The surface this nanobody covers is a short helical stretch, the loop that follows it and the neighbouring strands of a bacterial multi-ubiquitin domain-containing protein. It is largely hydrophobic, with polar and charged side chains around the edge. Every structure and every change in binding here comes from computation, and none is measured.

Target sequence: MTIVVNGREKTVTGKELSFAQLVALAFDTPPTGENIVFTITYRRGQGEKPEGSLVEGETVKIKKGMIFNVTATDKS

Starting nanobody: QVQLVESGGGLVQPRGSLRLSCAASGFTLYDYRVSWYRQAPGKEREMVSTIIIVVDETNYSDSVKGRFTISRDNAKNTVYLHMNSLKPEDTAVYYCNAWNSPLNPWGQGTQVTVSS

A model of the two together, with the target as the first chain:
Amino acid sequence: MTIVVNGREKTVTGKELSFAQLVALAFDTPPTGENIVFTITYRRGQGEKPEGSLVEGETVKIKKGMIFNVTATDKS
Amino acid sequence: QVQLVESGGGLVQPRGSLRLSCAASGFTLYDYRVSWYRQAPGKEREMVSTIIIVVDETNYSDSVKGRFTISRDNAKNTVYLHMNSLKPEDTAVYYCNAWNSPLNPWGQGTQVTVSS
């Protein structure tokens, strides 16, 4: 199924994505450093709460056309 | 314990082929962006190829595209670099790296030497 991550289409074969998996696929060049914090939000998700956020250690069920935004912030 | 171990390096003739392996223990590569880097003597470490396993997306540097192929075997928790049409300028120590937010392990490297 096809989802959108940071404005780019990604083809995923599973039914769920974890926070870590979304971070790994979100950037062309991985942001690194001790103070990098990632924020994940989504919309067009499944069920009654199609919008929300994802924190470390969580997974979310995905559907075709679900949209993710993954942001890296340097908290220096 | 989180660990990456590279293997498969060696001495090879020009236009030859070699397959490098990057085996992970203590974590599952499926959740990671896995990259091969190389560093030749006196040069900066450069990216060679990347695979994002969960979406099966691959990328290559211009210097190796068409000659190198990155692949994976999820059952063996291993990523490979298939190196073909090798040139003396491919001589370097090849490093494997896996990245997601909290983890950024590197292997110790495997030497590839392409002799004339």

Residues are numbered sequentially along each chain, without an antibody numbering scheme. In the binder's CDR1, Asp31 hydrogen-bonds to target Gln21, and Arg33 to the target backbone at Ala24 and Phe27. In CDR2, Ile52 and Val54 meet target Leu25 and Gln21 respectively, while Glu57 forms a salt bridge with target Lys10. In CDR3, Trp99 lies across target Val23, Ala24, Pro30, Pro31 and Phe38, and Ser101 also touches Phe38. Each candidate is built on the baseline, the best design so far, and compared with it.

Predicted binding after D31Y/I52L is weaker. Binder Asp31 hydrogen-bonds to target Gln21 and binder Ile52 rests against target Leu25, but with a bulky ring at one site and shifted branching at the other, the candidate cannot be placed reliably. Either change could be responsible.

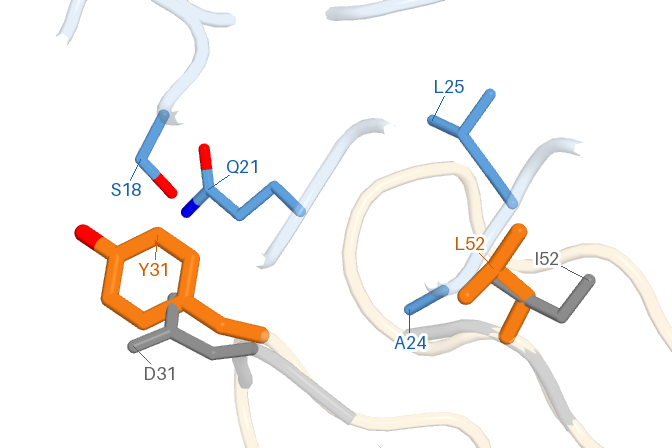
D31Y/I52L overlaid on the baseline pose near target Gln21 and Leu25, with old side chains gray, new ones orange and target residues blue. Throughout, dashed lines are the polar contacts of just the one model drawn; the text goes by what most predictions agree on, which may be fewer bonds.

Judged against the baseline, E57W confers diminished predicted binding. Tryptophan cannot reproduce the salt bridge from this CDR2 position to target Lys10, and no dependable pose emerges. The charge pair probably helps hold the binder in place.

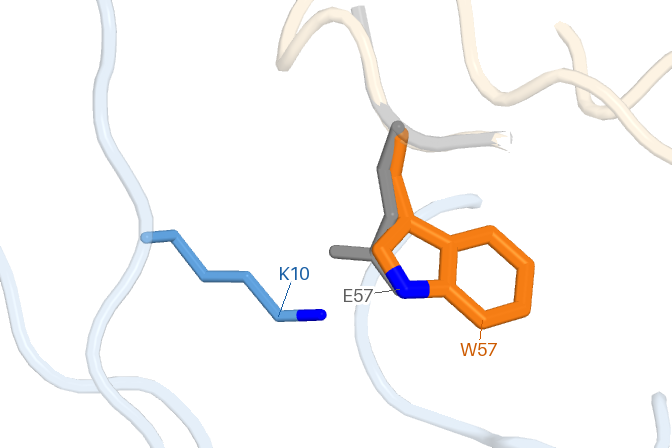
E57W overlaid on the baseline pose beside target Lys10.

The N100F/S101G changes seem to hurt modelled binding. In the baseline's CDR3, Asn100 only grazes target Ala20 and Ala24, and Ser101 touches target Phe38. The candidate's placement is uncertain, so crowding by the phenylalanine and added flexibility from the glycine both remain possible causes.

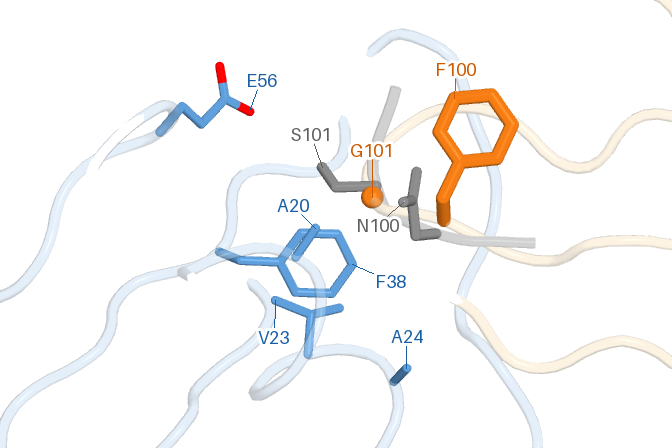
N100F/S101G near target Ala20, Ala24 and Phe38.

Between S101D and the baseline, the predicted advantage goes to the candidate. Binder Asp101 keeps the contact with target Phe38, and binder Asn100 gains a hydrogen bond to the backbone of target Ala20, though binder Trp99 loses target Ala24. The new bond may outweigh placing a negative charge near target Glu56. S101D joins the baseline.

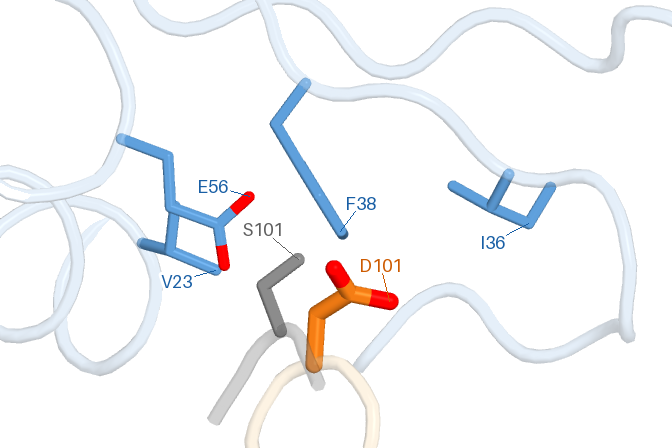
S101D beside target Phe38 and Glu56.

Modelled binding by the W99F candidate trails far behind the baseline. The binder's large indole spans target Val23, Pro30, Pro31 and Phe38, and with the smaller ring no reliable pose is found. In this version of CDR3, the extra ring surface may be needed to seat the loop.

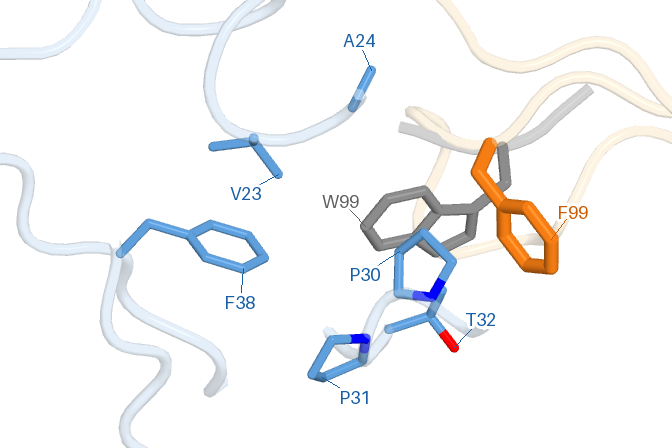
W99F among target Val23, Pro30, Pro31 and Phe38.

When P102R is introduced, predicted binding improves greatly. Binder Pro102 has no consistent target contact, and arginine merely brushes target Ala20. Elsewhere, binder Trp99 gains target Ala24 and Phe27, and binder Asp31 closes against target Gln21, while Asn100 of the binder loses its hydrogen bond. The benefit looks indirect, perhaps because removing the rigid proline lets CDR3 settle differently. P102R is carried forward.

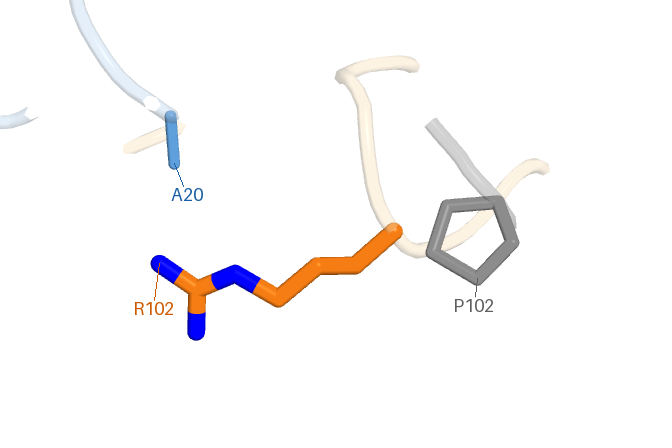
P102R near target Ala20.

Predicted binding after R33S/D101E is far weaker, and the pose becomes uncertain. Serine is too short to replace binder Arg33's hydrogen bonds to the backbone of target Ala24 and Phe27. Glutamate lengthens an acid already fitted against target Phe19, Ala20, Val23 and Phe38, close to Glu56. Their effects cannot be separated.

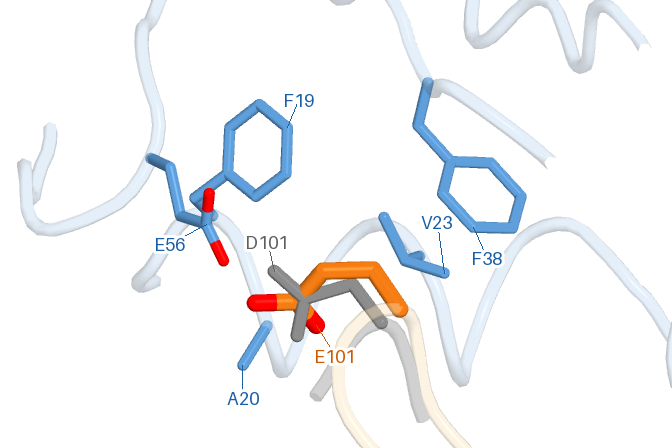
D101E near target Phe19, Val23, Phe38 and Glu56.

Judged against a baseline that now carries Arg102, W99F confers essentially no change in predicted binding. Phenylalanine keeps target Val23, Phe27, Pro30, Pro31 and Phe38, giving up Ala24. Binder Val55 and Asn100 gain target Val12 and Ala20 respectively, while binder Arg33 loses target Pro30. The same substitution can evidently behave differently once its loop has changed. Trp99 stays for now.

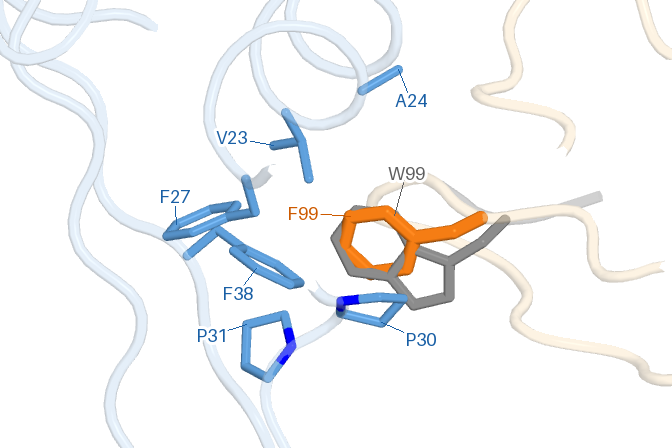
W99F among target Val23, Ala24, Phe27, Pro30, Pro31 and Phe38.

The E57Y change seems to hurt modelled binding badly. Tyrosine hardly reaches target Lys10, so the salt bridge disappears, and binder Asp31 loosens against target Gln21. Gains elsewhere, including a hydrogen bond from binder Trp99 to the backbone of target Pro31, do not compensate. Both aromatic replacements suggest that the negative charge matters here.

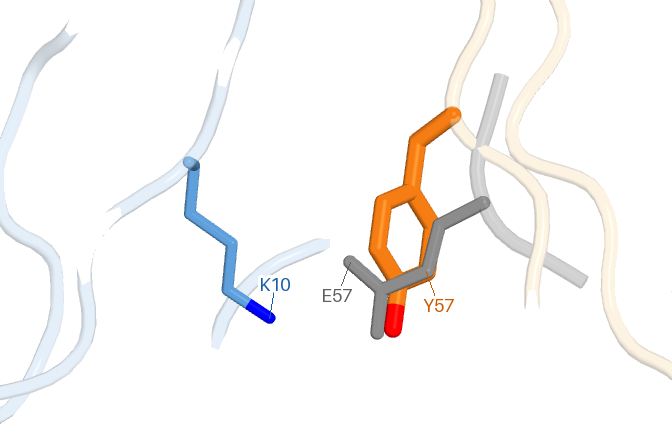
E57Y beside target Lys10.

Between W99M and the baseline, the predicted advantage lies heavily with the baseline. Methionine retains target Phe27, Pro30 and Pro31 but loses Val23, Ala24 and Phe38. A thin, flexible chain apparently cannot cover this patch as a flat ring does, even though both are hydrophobic.

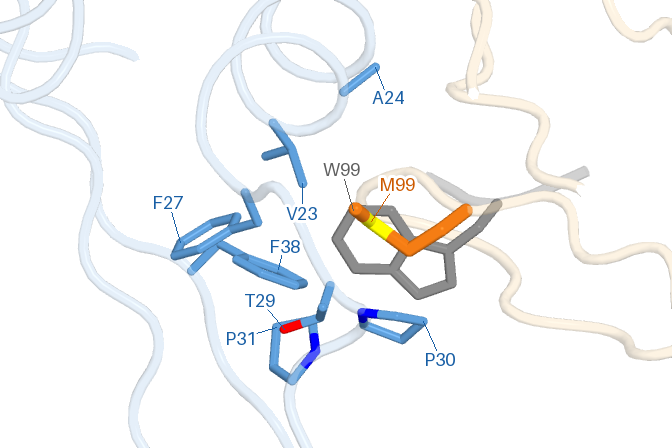
W99M near target Val23, Phe27, Pro30, Pro31 and Phe38.

Modelled binding by the I52V/V55I candidate surpasses that of the baseline. Both CDR2 positions keep target Leu25, and the longer Ile55 also reaches target Lys10 and Val12, although binder Arg33 loses target Pro30. Broader nonpolar contact is a plausible explanation, but neither change is tested alone. Both enter the baseline.

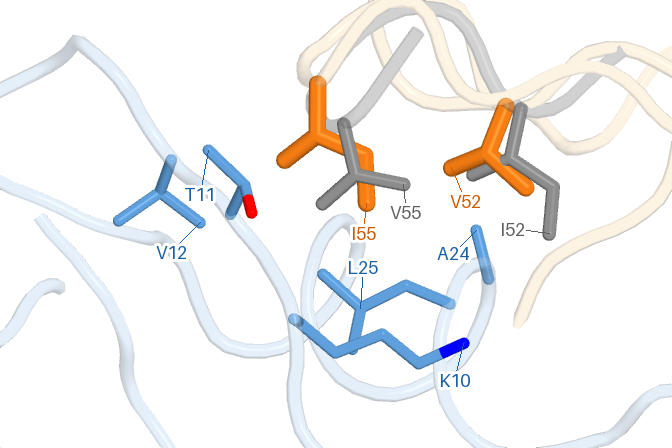
I52V/V55I near target Lys10, Val12 and Leu25.

When V52G is introduced, predicted binding declines sharply. Glycine removes the binder side chain lying against target Leu25, and the complex is no longer modelled with confidence. It may leave a gap or make CDR2 too flexible.

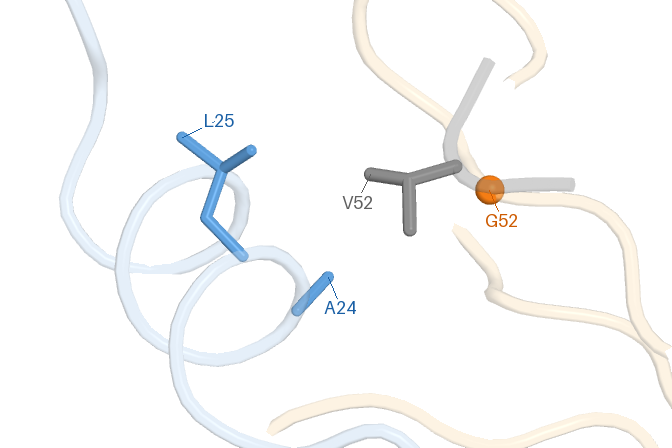
V52G near target Ala24 and Leu25.

Predicted binding after V52A/W99F is stronger. Binder Ala52 only skims target Ala24 and Leu25, and binder Phe99 keeps the tryptophan's partners except Ala24. Binder Arg33 now lies against target Phe27 and Asp28, with a salt bridge to the latter, despite nearing the positive target Lys10. The smaller side chains may give the arginine room. W99F was neutral on a previous baseline, but V52A is never isolated, so the pair shares the credit and is kept.

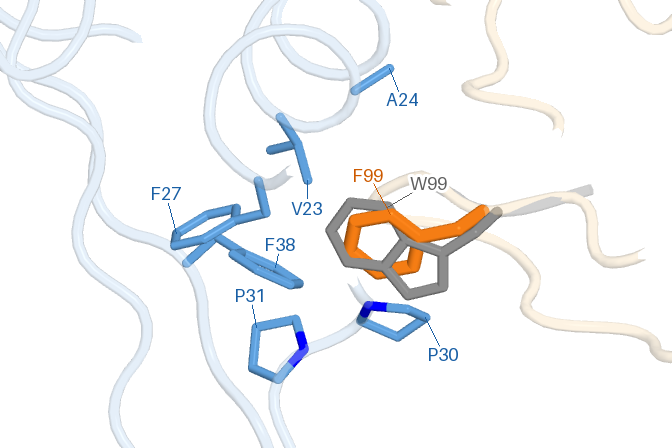
W99F among target Val23, Phe27, Pro30, Pro31 and Phe38.

Judged against the baseline, R33I/V54H confers greatly diminished predicted binding, with no trustworthy pose. Isoleucine can make neither binder Arg33's side-chain hydrogen bonds nor its salt bridge to target Asp28. Histidine puts a larger, polar ring where binder Val54 nestles among target Leu17, Gln21 and Leu25. Either could account for the loss.

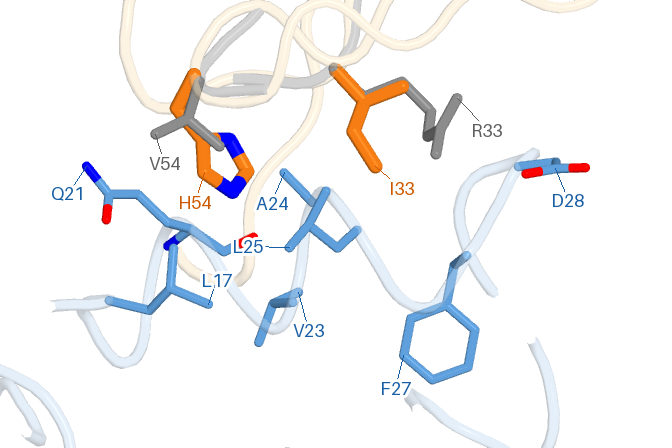
R33I/V54H overlaid on the baseline pose near target Leu17, Gln21, Leu25, Phe27 and Asp28.

The F99I change seems to hurt modelled binding severely. Isoleucine holds target Pro30 and Pro31 but loses Val23, Phe27 and Phe38, and binder Asn104 slips away from target Pro30. As with methionine, an aliphatic side chain appears unable to bridge the patch.

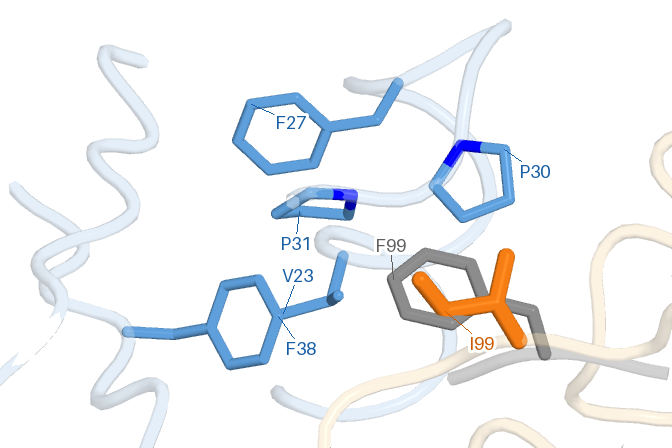
F99I near target Val23, Phe27, Pro30, Pro31 and Phe38.

Between D101I/N104W and the baseline, the baseline has a large predicted advantage. Binder Ile101 keeps the aspartate's nonpolar neighbours and touches target Glu56 without charge repulsion. Binder Trp104 adds target Ile36 and Phe38 to its contact with Pro30. These contacts look favorable and do not explain the result.

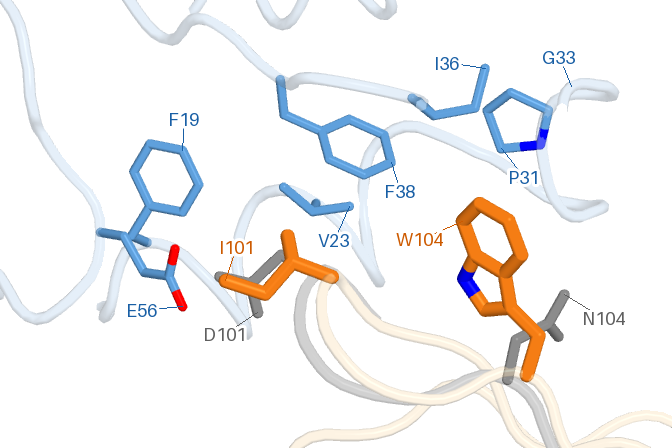
D101I/N104W near target Phe19, Val23, Ile36, Phe38 and Glu56.

Modelled binding by the D101T candidate trails that of the baseline. Threonine replaces the like-charge pairing with a hydrogen bond to target Glu56, but loses target Ala20. Relieving the apparent repulsion is therefore not enough, and aspartate may better suit the shape of the site or the binder's loop.

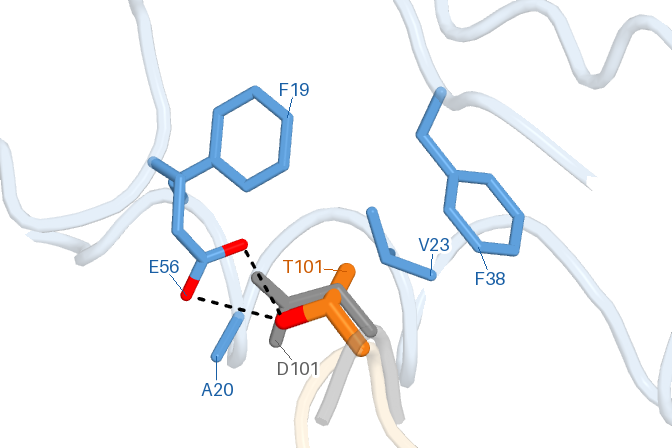
D101T near target Phe19, Ala20, Val23, Phe38 and Glu56.

When S35R/D101R is introduced, predicted binding declines steeply and no convincing pose remains. Binder Ser35 sits at the fringe of target Asp28, and binder Asp101 near target Glu56, so arginines might seem complementary. Their bulk may be too much for one or both sites.

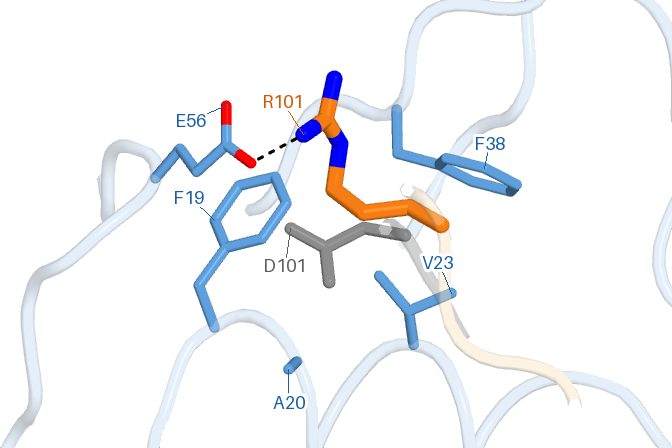
D101R near target Phe19, Val23, Phe38 and Glu56.

Predicted binding after N59K/N104D is about the same. Binder Lys59 turns a glancing contact with target Asp28 into a salt bridge, but also approaches target Arg8 and Lys10, so attraction and repulsion may cancel. Binder Asp104 touches target Pro30 as the asparagine does. Neither change is kept.

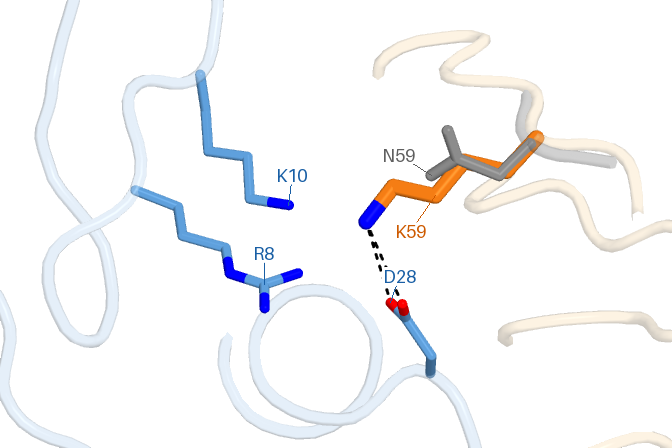
N59K near target Arg8, Lys10 and Asp28.

The best design overall is the baseline established by V52A/W99F. Relative to the start it carries I52A/V55I/W99F/S101D/P102R, and it is predicted to bind far better, with a confidently modelled interface.

Final nanobody: QVQLVESGGGLVQPRGSLRLSCAASGFTLYDYRVSWYRQAPGKEREMVSTIAIVIDETNYSDSVKGRFTISRDNAKNTVYLHMNSLKPEDTAVYYCNAFNDRLNPWGQGTQVTVSS

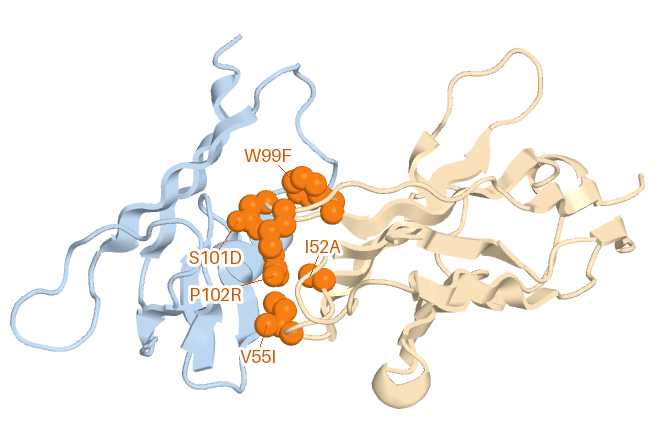
The whole final complex, with the target pale blue, the binder pale orange and the side chains that differ from the start as orange spheres.

The predictions favor an aromatic ring at binder position 99, spanning target Val23, Phe27, Pro30, Pro31 and Phe38. Tryptophan serves, as does phenylalanine once Arg102 has replaced proline, whereas methionine and isoleucine fall short. Nearby in CDR3, aspartate is the preferred residue tried at 101, despite its closeness to target Glu56. In CDR2, the favored combination is a small side chain at 52, though not glycine, with Val54 and Ile55 covering target Leu25 and its neighbours.

Around that hydrophobic centre, the predictions favor keeping binder Glu57 paired with target Lys10. They also support binder Arg33 against target Asp28 and the backbone of Ala24 and Phe27, and binder Asp31 against target Gln21, although those two are only ever changed alongside other positions. Avoid trading these polar partners for hydrophobic bulk, and do not assume that an extra contact or a matching charge will improve predicted binding.